The target, an archaeal ChsH2 C-terminal OB-fold domain-containing protein, was represented by this sequence: MQERMTGFRCKGCSRLHYPRHARCLSCKGTDFEEVELGNECKLLTYTKLYVLPEGIEMSPLLLGIVEFPNGVRALGQLTGDDIKVGLRLRPRWGKLRTLGEKDIYGFRFEQ

The starting design was a minibinder of 63 residues: NNDDEEQEGKIFFAIVTLRRRSDGLIKIIVVPARNSKRLLREMIRLTVRQYFPGFDYEYEIYQ

Predicted structure:
């Protein structure tokens, strides 16, 4: 049913992860709890790609790393004009493309 | 506006060489960033993992 915009906190050491890992990067624990990411995030940096990945046709592809209020960072696609570091954006999770039989999901960030 | 040209920013950027493991296809991408080399490396890693699955990569960072 639903795709939730959640990060993952290691139960052993509290390190935040996105996406989920099989083992915590710090303590190697395998137990995680989901944490809410919220509906706003802040743009930390961005790039434009003119050499496009498979399954994406619109050039350039704008990518950014954002930070959510709880400190989780995530990469996703940006839309709109006048992209600047520090923008407040709204995360949207969804299907980004299909590669063969795989659907690839991830973030888009909108102003 | 006479003095605003002194505000031209500097960027870090990386030239990233991608090699697809299945057939050796090479792609070269340029990844700019203004913040830090740490964020630039994070951007590269996440971009390859999420958008170029099946590629190995190497990079060099420039200012």
């Amino acid at each position: 049913m639903q795709e939730r915009m959640t990060g993952f906190r290691c139960k052993g050491c509290s390190r935040l992860h996105y996406p989920r890992h099989a083992r915590c990067l710090s303590c190697k624990g395998t137990d995680f709890e989901e944490v809410e990411l919220g509906n706003e995030c802040k743009l930390l940096t961005y790039t434009k790609l003119y050499v496009l990945p498979e399954g994406i046709e619109m050039s350039p592809l704008l990518l950014g790393i954002v930070e959510f209020p709880n400190g989780v960072r995530a990469l996703g696609q940006l839309t709109g004009d006048d992209i600047k570091v520090g923008l407040r954006l709204r995360p949207r999770w969804g299907k980004l493309r299909t590669l063969g039989e795989k659907d690839i999901y991830g973030f888009r960030f909108e102003q | 506006n006479n003095d605003d040209e002194e505000q031209e920013g500097k960027i870090f950027f990386a030239i990233v060489t991608l090699r697809r493991r299945s057939d050796g296809l090479i792609k070269i991408i340029v990844v700019p960033a203004r913040n830090s080399k740490r964020l630039l490396r994070e951007m590269i890693r996440l971009t390859v993992r999420q958008y170029f699955p099946g590629f190995d990569y190497e990079y060099e960072i420039y200012q």

The site lay mostly on the target's strands, where the stretch from L44 to L49 offered hydrogen-bonding partners and L61, L63, I65 and L75 formed a hydrophobic patch. Target residues V51, P53, R73, Q77 and R97 extended this surface. The binder met it with its second strand, its first helix and the adjoining loops. All structures and effects on binding described here came from computation rather than measurement. Each mutant was built on, and compared with, the best design so far, termed the current lead.

The replacement N35L altered a binder loop residue that hydrogen-bonded to target T45 and the backbone of L44. The predicted interface was about as good as that of the starting design, which remained the current lead. Leucine lay against target L44 and V85, so nonpolar contact may have compensated for the lost bonds.

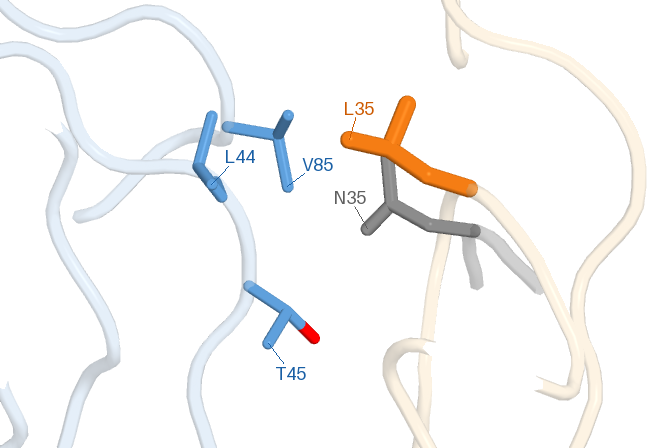
N35L beside target L44, T45 and V85, with the old side chain gray, the new one orange and target residues blue. Each close-up shows one of several predicted models, with close polar atoms joined by dashes; the description keeps to bonds found in a majority of the models.

K27F and R34Y changed two residues of the binder's second strand that only grazed target V51 and T45, respectively. Predicted affinity held steady, and the pair was not kept. Phenylalanine rested on V51, while tyrosine hydrogen-bonded to target Y46 and, through its backbone, to T45. The contacts did not explain why these additions brought no gain.

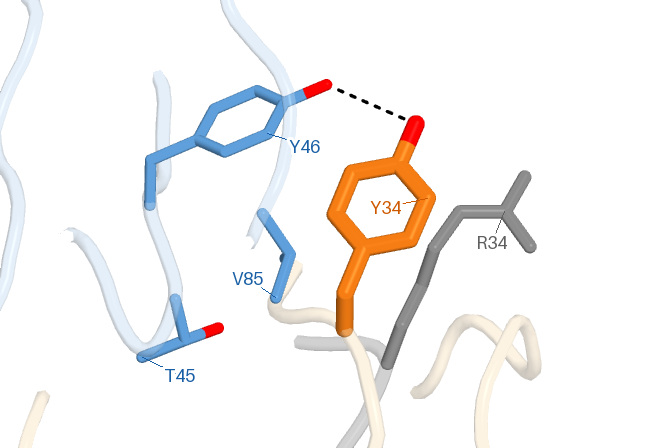
R34Y with target T45, Y46 and V85.

R34H replaced the same arginine and came with F52W, at a binder loop residue that touched target L52 and P53. This mutant was expected to bind far more avidly and became the current lead. Histidine hydrogen-bonded to target Y46, the backbones of binder H34 and P32 bonded to target T45 and T47, and tryptophan spanned target L49 and P53. Both a better-anchored strand and a larger ring could have helped, and their contributions could not be separated.

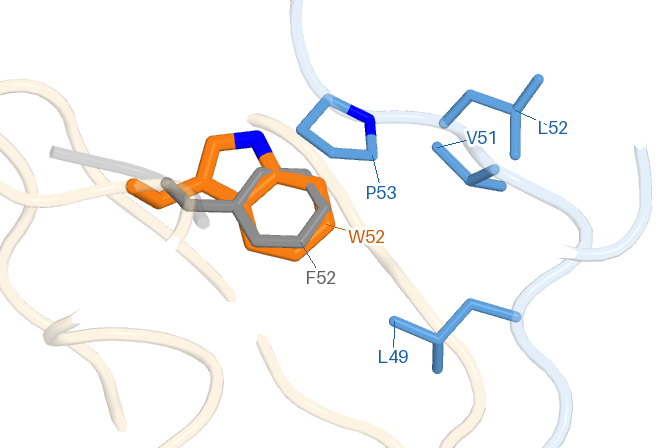
F52W with target L49, V51, L52 and P53.

V31H altered a strand residue touching target L49, and Y51N a helix residue that contacted target P53, L61, L63 and L75 and hydrogen-bonded to Q77. Modelled binding worsened greatly. Histidine still reached target L49, but asparagine kept only P53 and a backbone bond to R97. Removing the aromatic ring from the hydrophobic patch was a plausible cause, although the histidine may also have contributed.

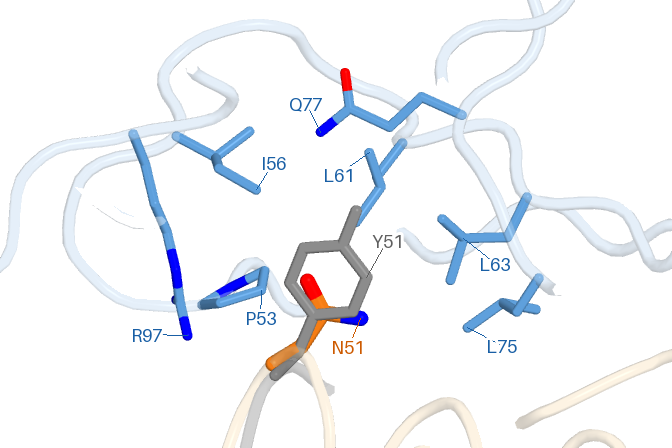
Y51N among target P53, L61, L63, L75, Q77 and R97.

L46F and Q50K lay in the binder helix, where both original residues touched target L75 and the leucine also met I65. The mutant was predicted to underperform the current lead by a wide margin. Phenylalanine added target R73 and A74, and lysine bonded to the L75 backbone, but binder E42 lost its contact with I65, and binder M43 and T47 lost theirs with L63. The larger side chains may have displaced the helix.

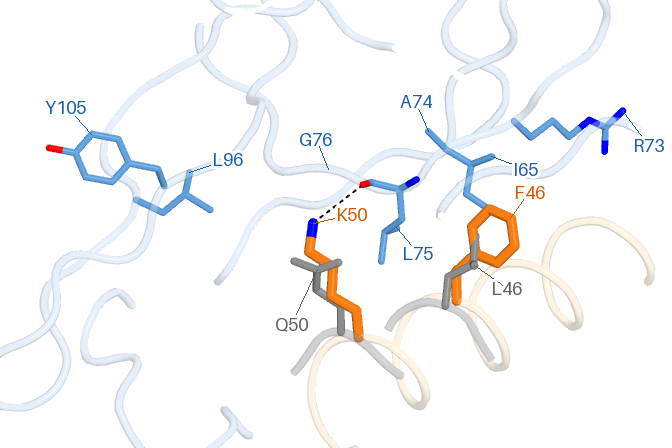
L46F and Q50K near target I65, R73, A74 and L75.

V31A was combined with W52Y, changing two binder residues that both touched target L49, with the tryptophan also covering P53. The computed verdict was severe impairment. Alanine scarcely reached the target, while tyrosine retained P53 and bonded to the backbone of target V51. Neither now packed against L49, which suggested a cost for uncovering that leucine.

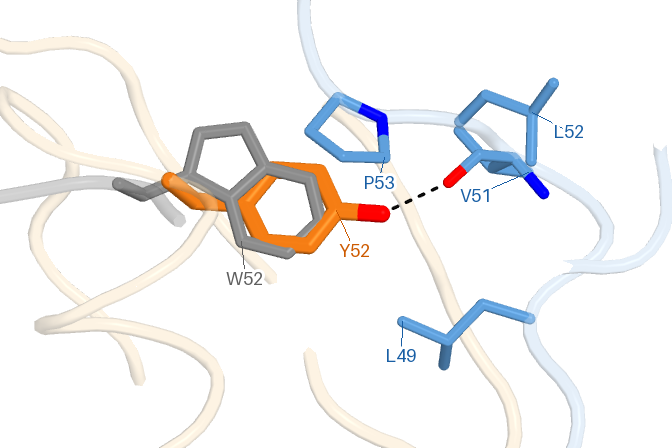
W52Y, from the double mutant, with target L49, V51, L52 and P53.

W52Y was also made alone, removing the indole from target L49 and P53 while preserving binder V31. The predicted interface was far worse than that of the current lead, so this replacement sufficed for a large loss. Tyrosine again bonded to the target V51 backbone, and both it and binder V31 lacked contact with L49. A hydrogen bond apparently could not substitute for that packing.

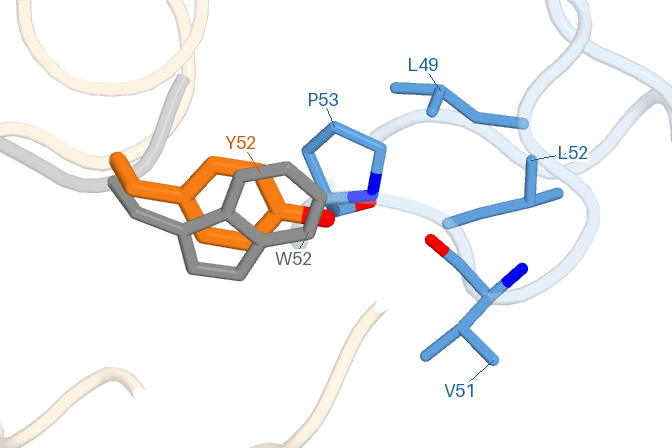
W52Y alone, with target L49, V51, L52 and P53.

E6K changed a binder loop residue with no stable target contact, and T47D changed the helix threonine resting on target L63. Predicted affinity fell sharply. The mutant could not be placed reliably on the target, leaving no new contacts to interpret. The cost of burying a carboxylate beside leucine was a reasonable explanation, but an effect of E6K could not be excluded.

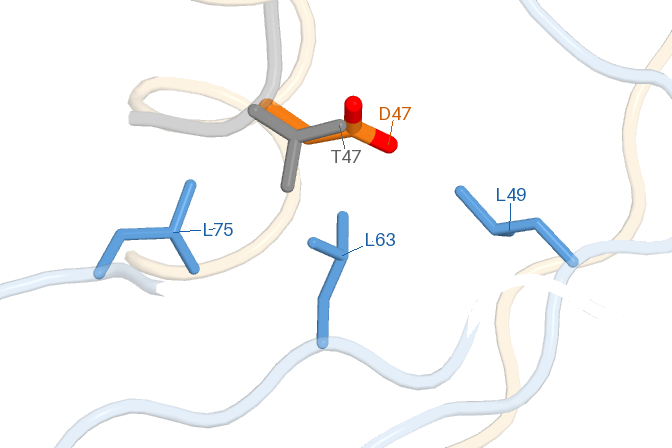
Binder replacement T47D with target L49, L63 and L75.

W52L put an aliphatic side chain in place of the binder ring spanning target L49 and P53. This mutant was expected to bind far less avidly than the current lead. Leucine touched only P53, and hydrogen bonds from binder N35 and Q50 disappeared. Like tyrosine, it seemed too small to bridge the two target residues.

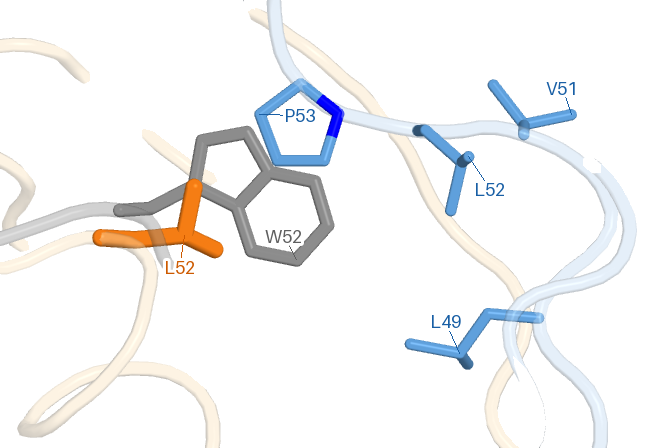
Binder replacement W52L with target L49, V51, L52 and P53.

R49K exchanged a helix arginine that only brushed target P19 and H21. Modelled binding held, and the current lead was unchanged. Lysine preserved the charge and made no persistent contact, consistent with a peripheral position that contributed little.

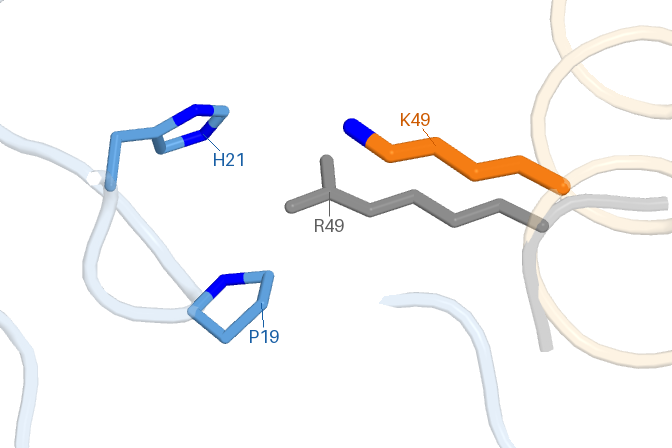
R49K near target P19 and H21.

H34W and M43W enlarged two binder residues: the strand histidine bonded to target T45 and Y46, and the helix methionine lodged among target T45 to T47, L63 to I65, and L75. The mutant fell far short of the current lead in the prediction. Binder W34 lacked both of the histidine's hydrogen bonds, while W43 reached target L49 and bonded to the L63 backbone but left T45, Y46, G64 and L75. Lost bonding, excess bulk or both may have been responsible.

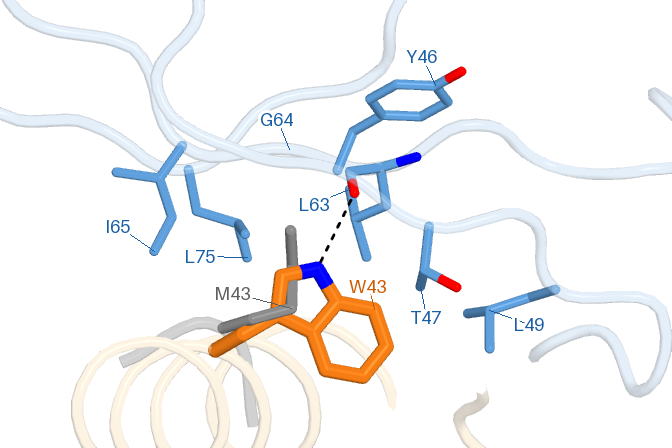
M43W among target Y46, T47, L49, L63, G64, I65 and L75.

N35T altered the binder loop residue bonded to the target L44 backbone, and Q50N shortened a helix residue contacting target L75 and R97. The computed verdict was no appreciable change, and neither was retained. Threonine bonded to target T45 and touched V85, although binder H34 lost its backbone bond to T45. Asparagine preserved both of the glutamine's contacts, so the mutant appeared to trade roughly equivalent interactions.

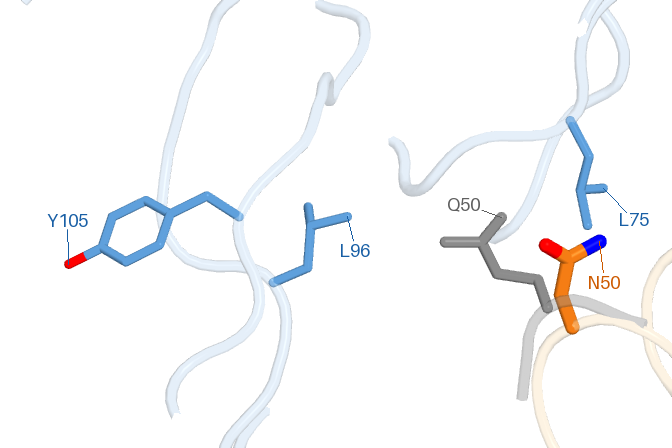
Q50N with target L75, L96 and Y105.

P32T replaced a proline in the binder's second strand whose backbone bonded to target T47. The predicted interface was better, and this mutant became the current lead. Threonine kept that bond and added another to the same residue. Nearby, binder V31 gained contact with target T47, and binder A33 and H34 made new contacts with T45, although interactions with target L44, Y46 and L49 were lost. Threonine offers a hydroxyl and a backbone NH, both absent from proline, and probably let the strand fit the target better.

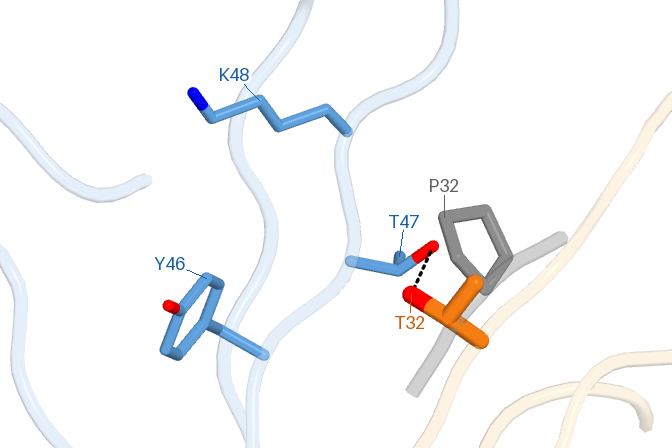
P32T with target Y46, T47 and K48.

E42Y removed a helix glutamate that touched target I65 and formed a salt bridge with R73. Predicted affinity stayed level, and the replacement was not carried forward. Tyrosine lay against both residues, while binder T32 lost its additional bond to target T47. Aromatic packing may have offset the missing polar interactions.

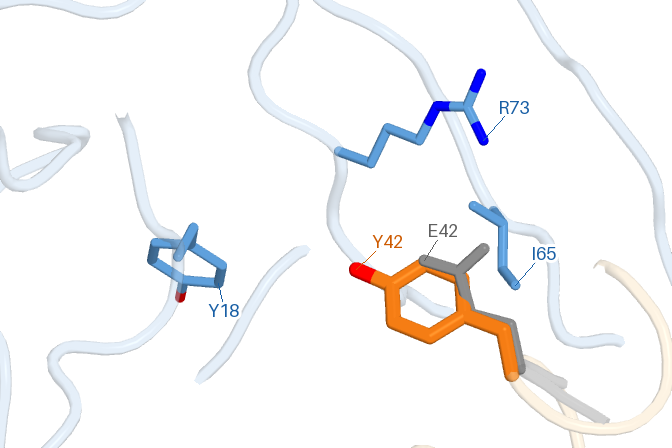
E42Y with target Y18, I65 and R73.

T32V removed the binder hydroxyl next to target T47, and M43F replaced the methionine contacting target T45 to T47, G64 and I65. The mutant was expected to bind about as avidly as the current lead and was not kept. Valine retained only the backbone bond, whereas phenylalanine preserved the methionine's contacts and added target L63 and L75. Either both replacements were tolerated or their effects cancelled.

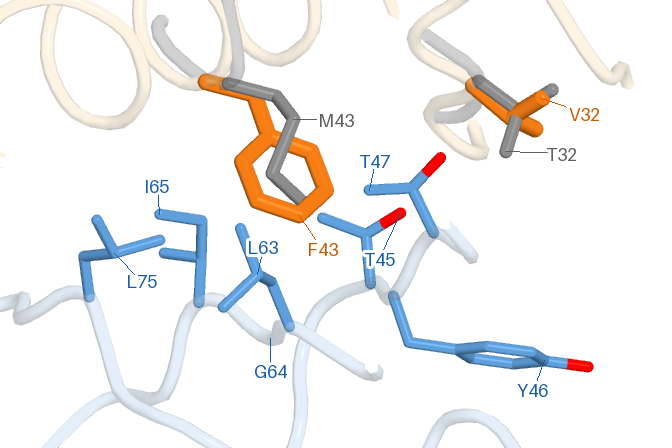
M43F and T32V with target T45, Y46, T47, L63, I65 and L75.

T32S trimmed a methyl group from the binder threonine that bonded twice to target T47. Modelled binding was essentially unchanged, and threonine stayed. Serine made both hydrogen bonds, suggesting that the methyl group mattered little.

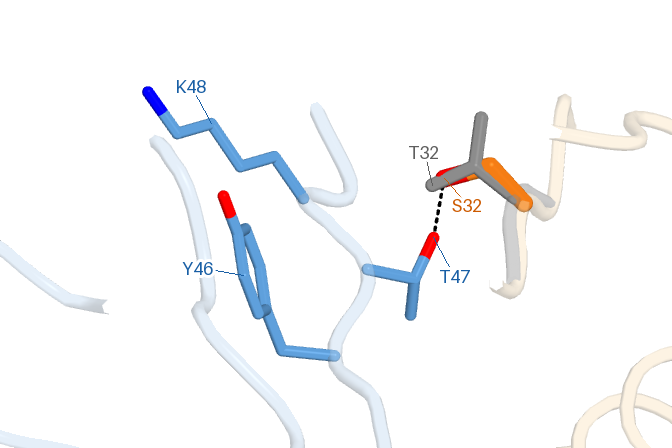
T32S with target Y46, T47 and K48.

E42M placed a flexible, uncharged side chain where the binder glutamate met target I65 and paired with R73. The mutant matched the current lead in the prediction without displacing it. Methionine touched both residues, although binder Q50 lost contact with target L75. As with tyrosine, packing seemed able to stand in for the salt bridge.

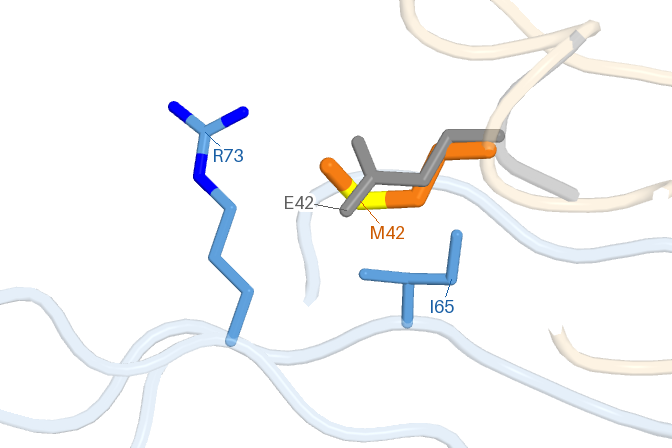
E42M with target I65 and R73.

I28G removed a side chain of the binder's second strand that made only glancing contact with target V51. The computed verdict was little change, and isoleucine was retained. Glycine remained just as marginal to the interface, which probably explained the tolerance but did not establish that the binder's own stability was unaffected.

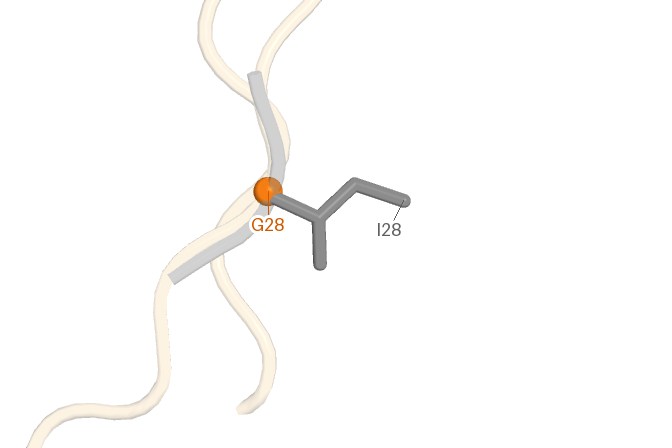
I28G, with no target residue close enough to be drawn.

The best design overall carried P32T, R34H and F52W, and was predicted to bind far better than the start, with a confidently modelled interface: NNDDEEQEGKIFFAIVTLRRRSDGLIKIIVVTAHNSKRLLREMIRLTVRQYWPGFDYEYEIYQ

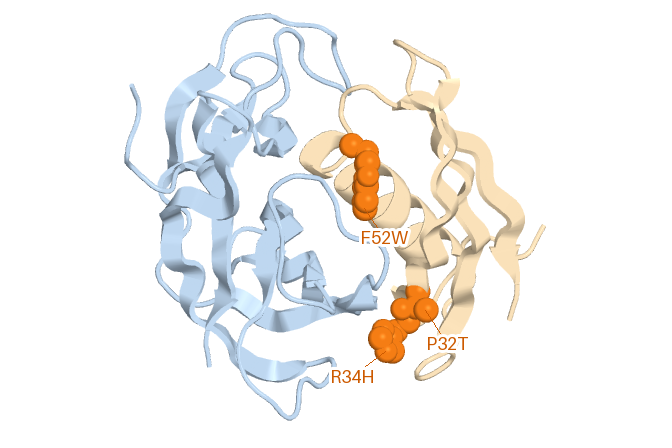
The final complex, with the target pale blue, the binder pale orange and side chains differing from the start as orange spheres.

Taken together, the predictions favored a binder strand hydrogen-bonded along target T45 to T47, with threonine or serine at binder position 32 and histidine at 34, although the histidine was never assessed alone. Against the hydrophobic patch, they favored a helix bearing methionine at 43, leucine at 46, threonine at 47 and tyrosine at 51, with phenylalanine at 43 tolerated in one pairing. The clearest preference was for tryptophan at binder position 52, spanning target L49 and P53. Binder positions 28, 35, 42 and 49 accepted the alternatives tried.

The predictions disfavored tyrosine or leucine at position 52. Less certainly, because these replacements came in pairs, they argued against tryptophan at 34 and 43, larger residues at 46 and 50, a charge at 47 and loss of the ring at 51. Additional contacts did not reliably improve predicted binding, particularly when existing hydrophobic packing was lost.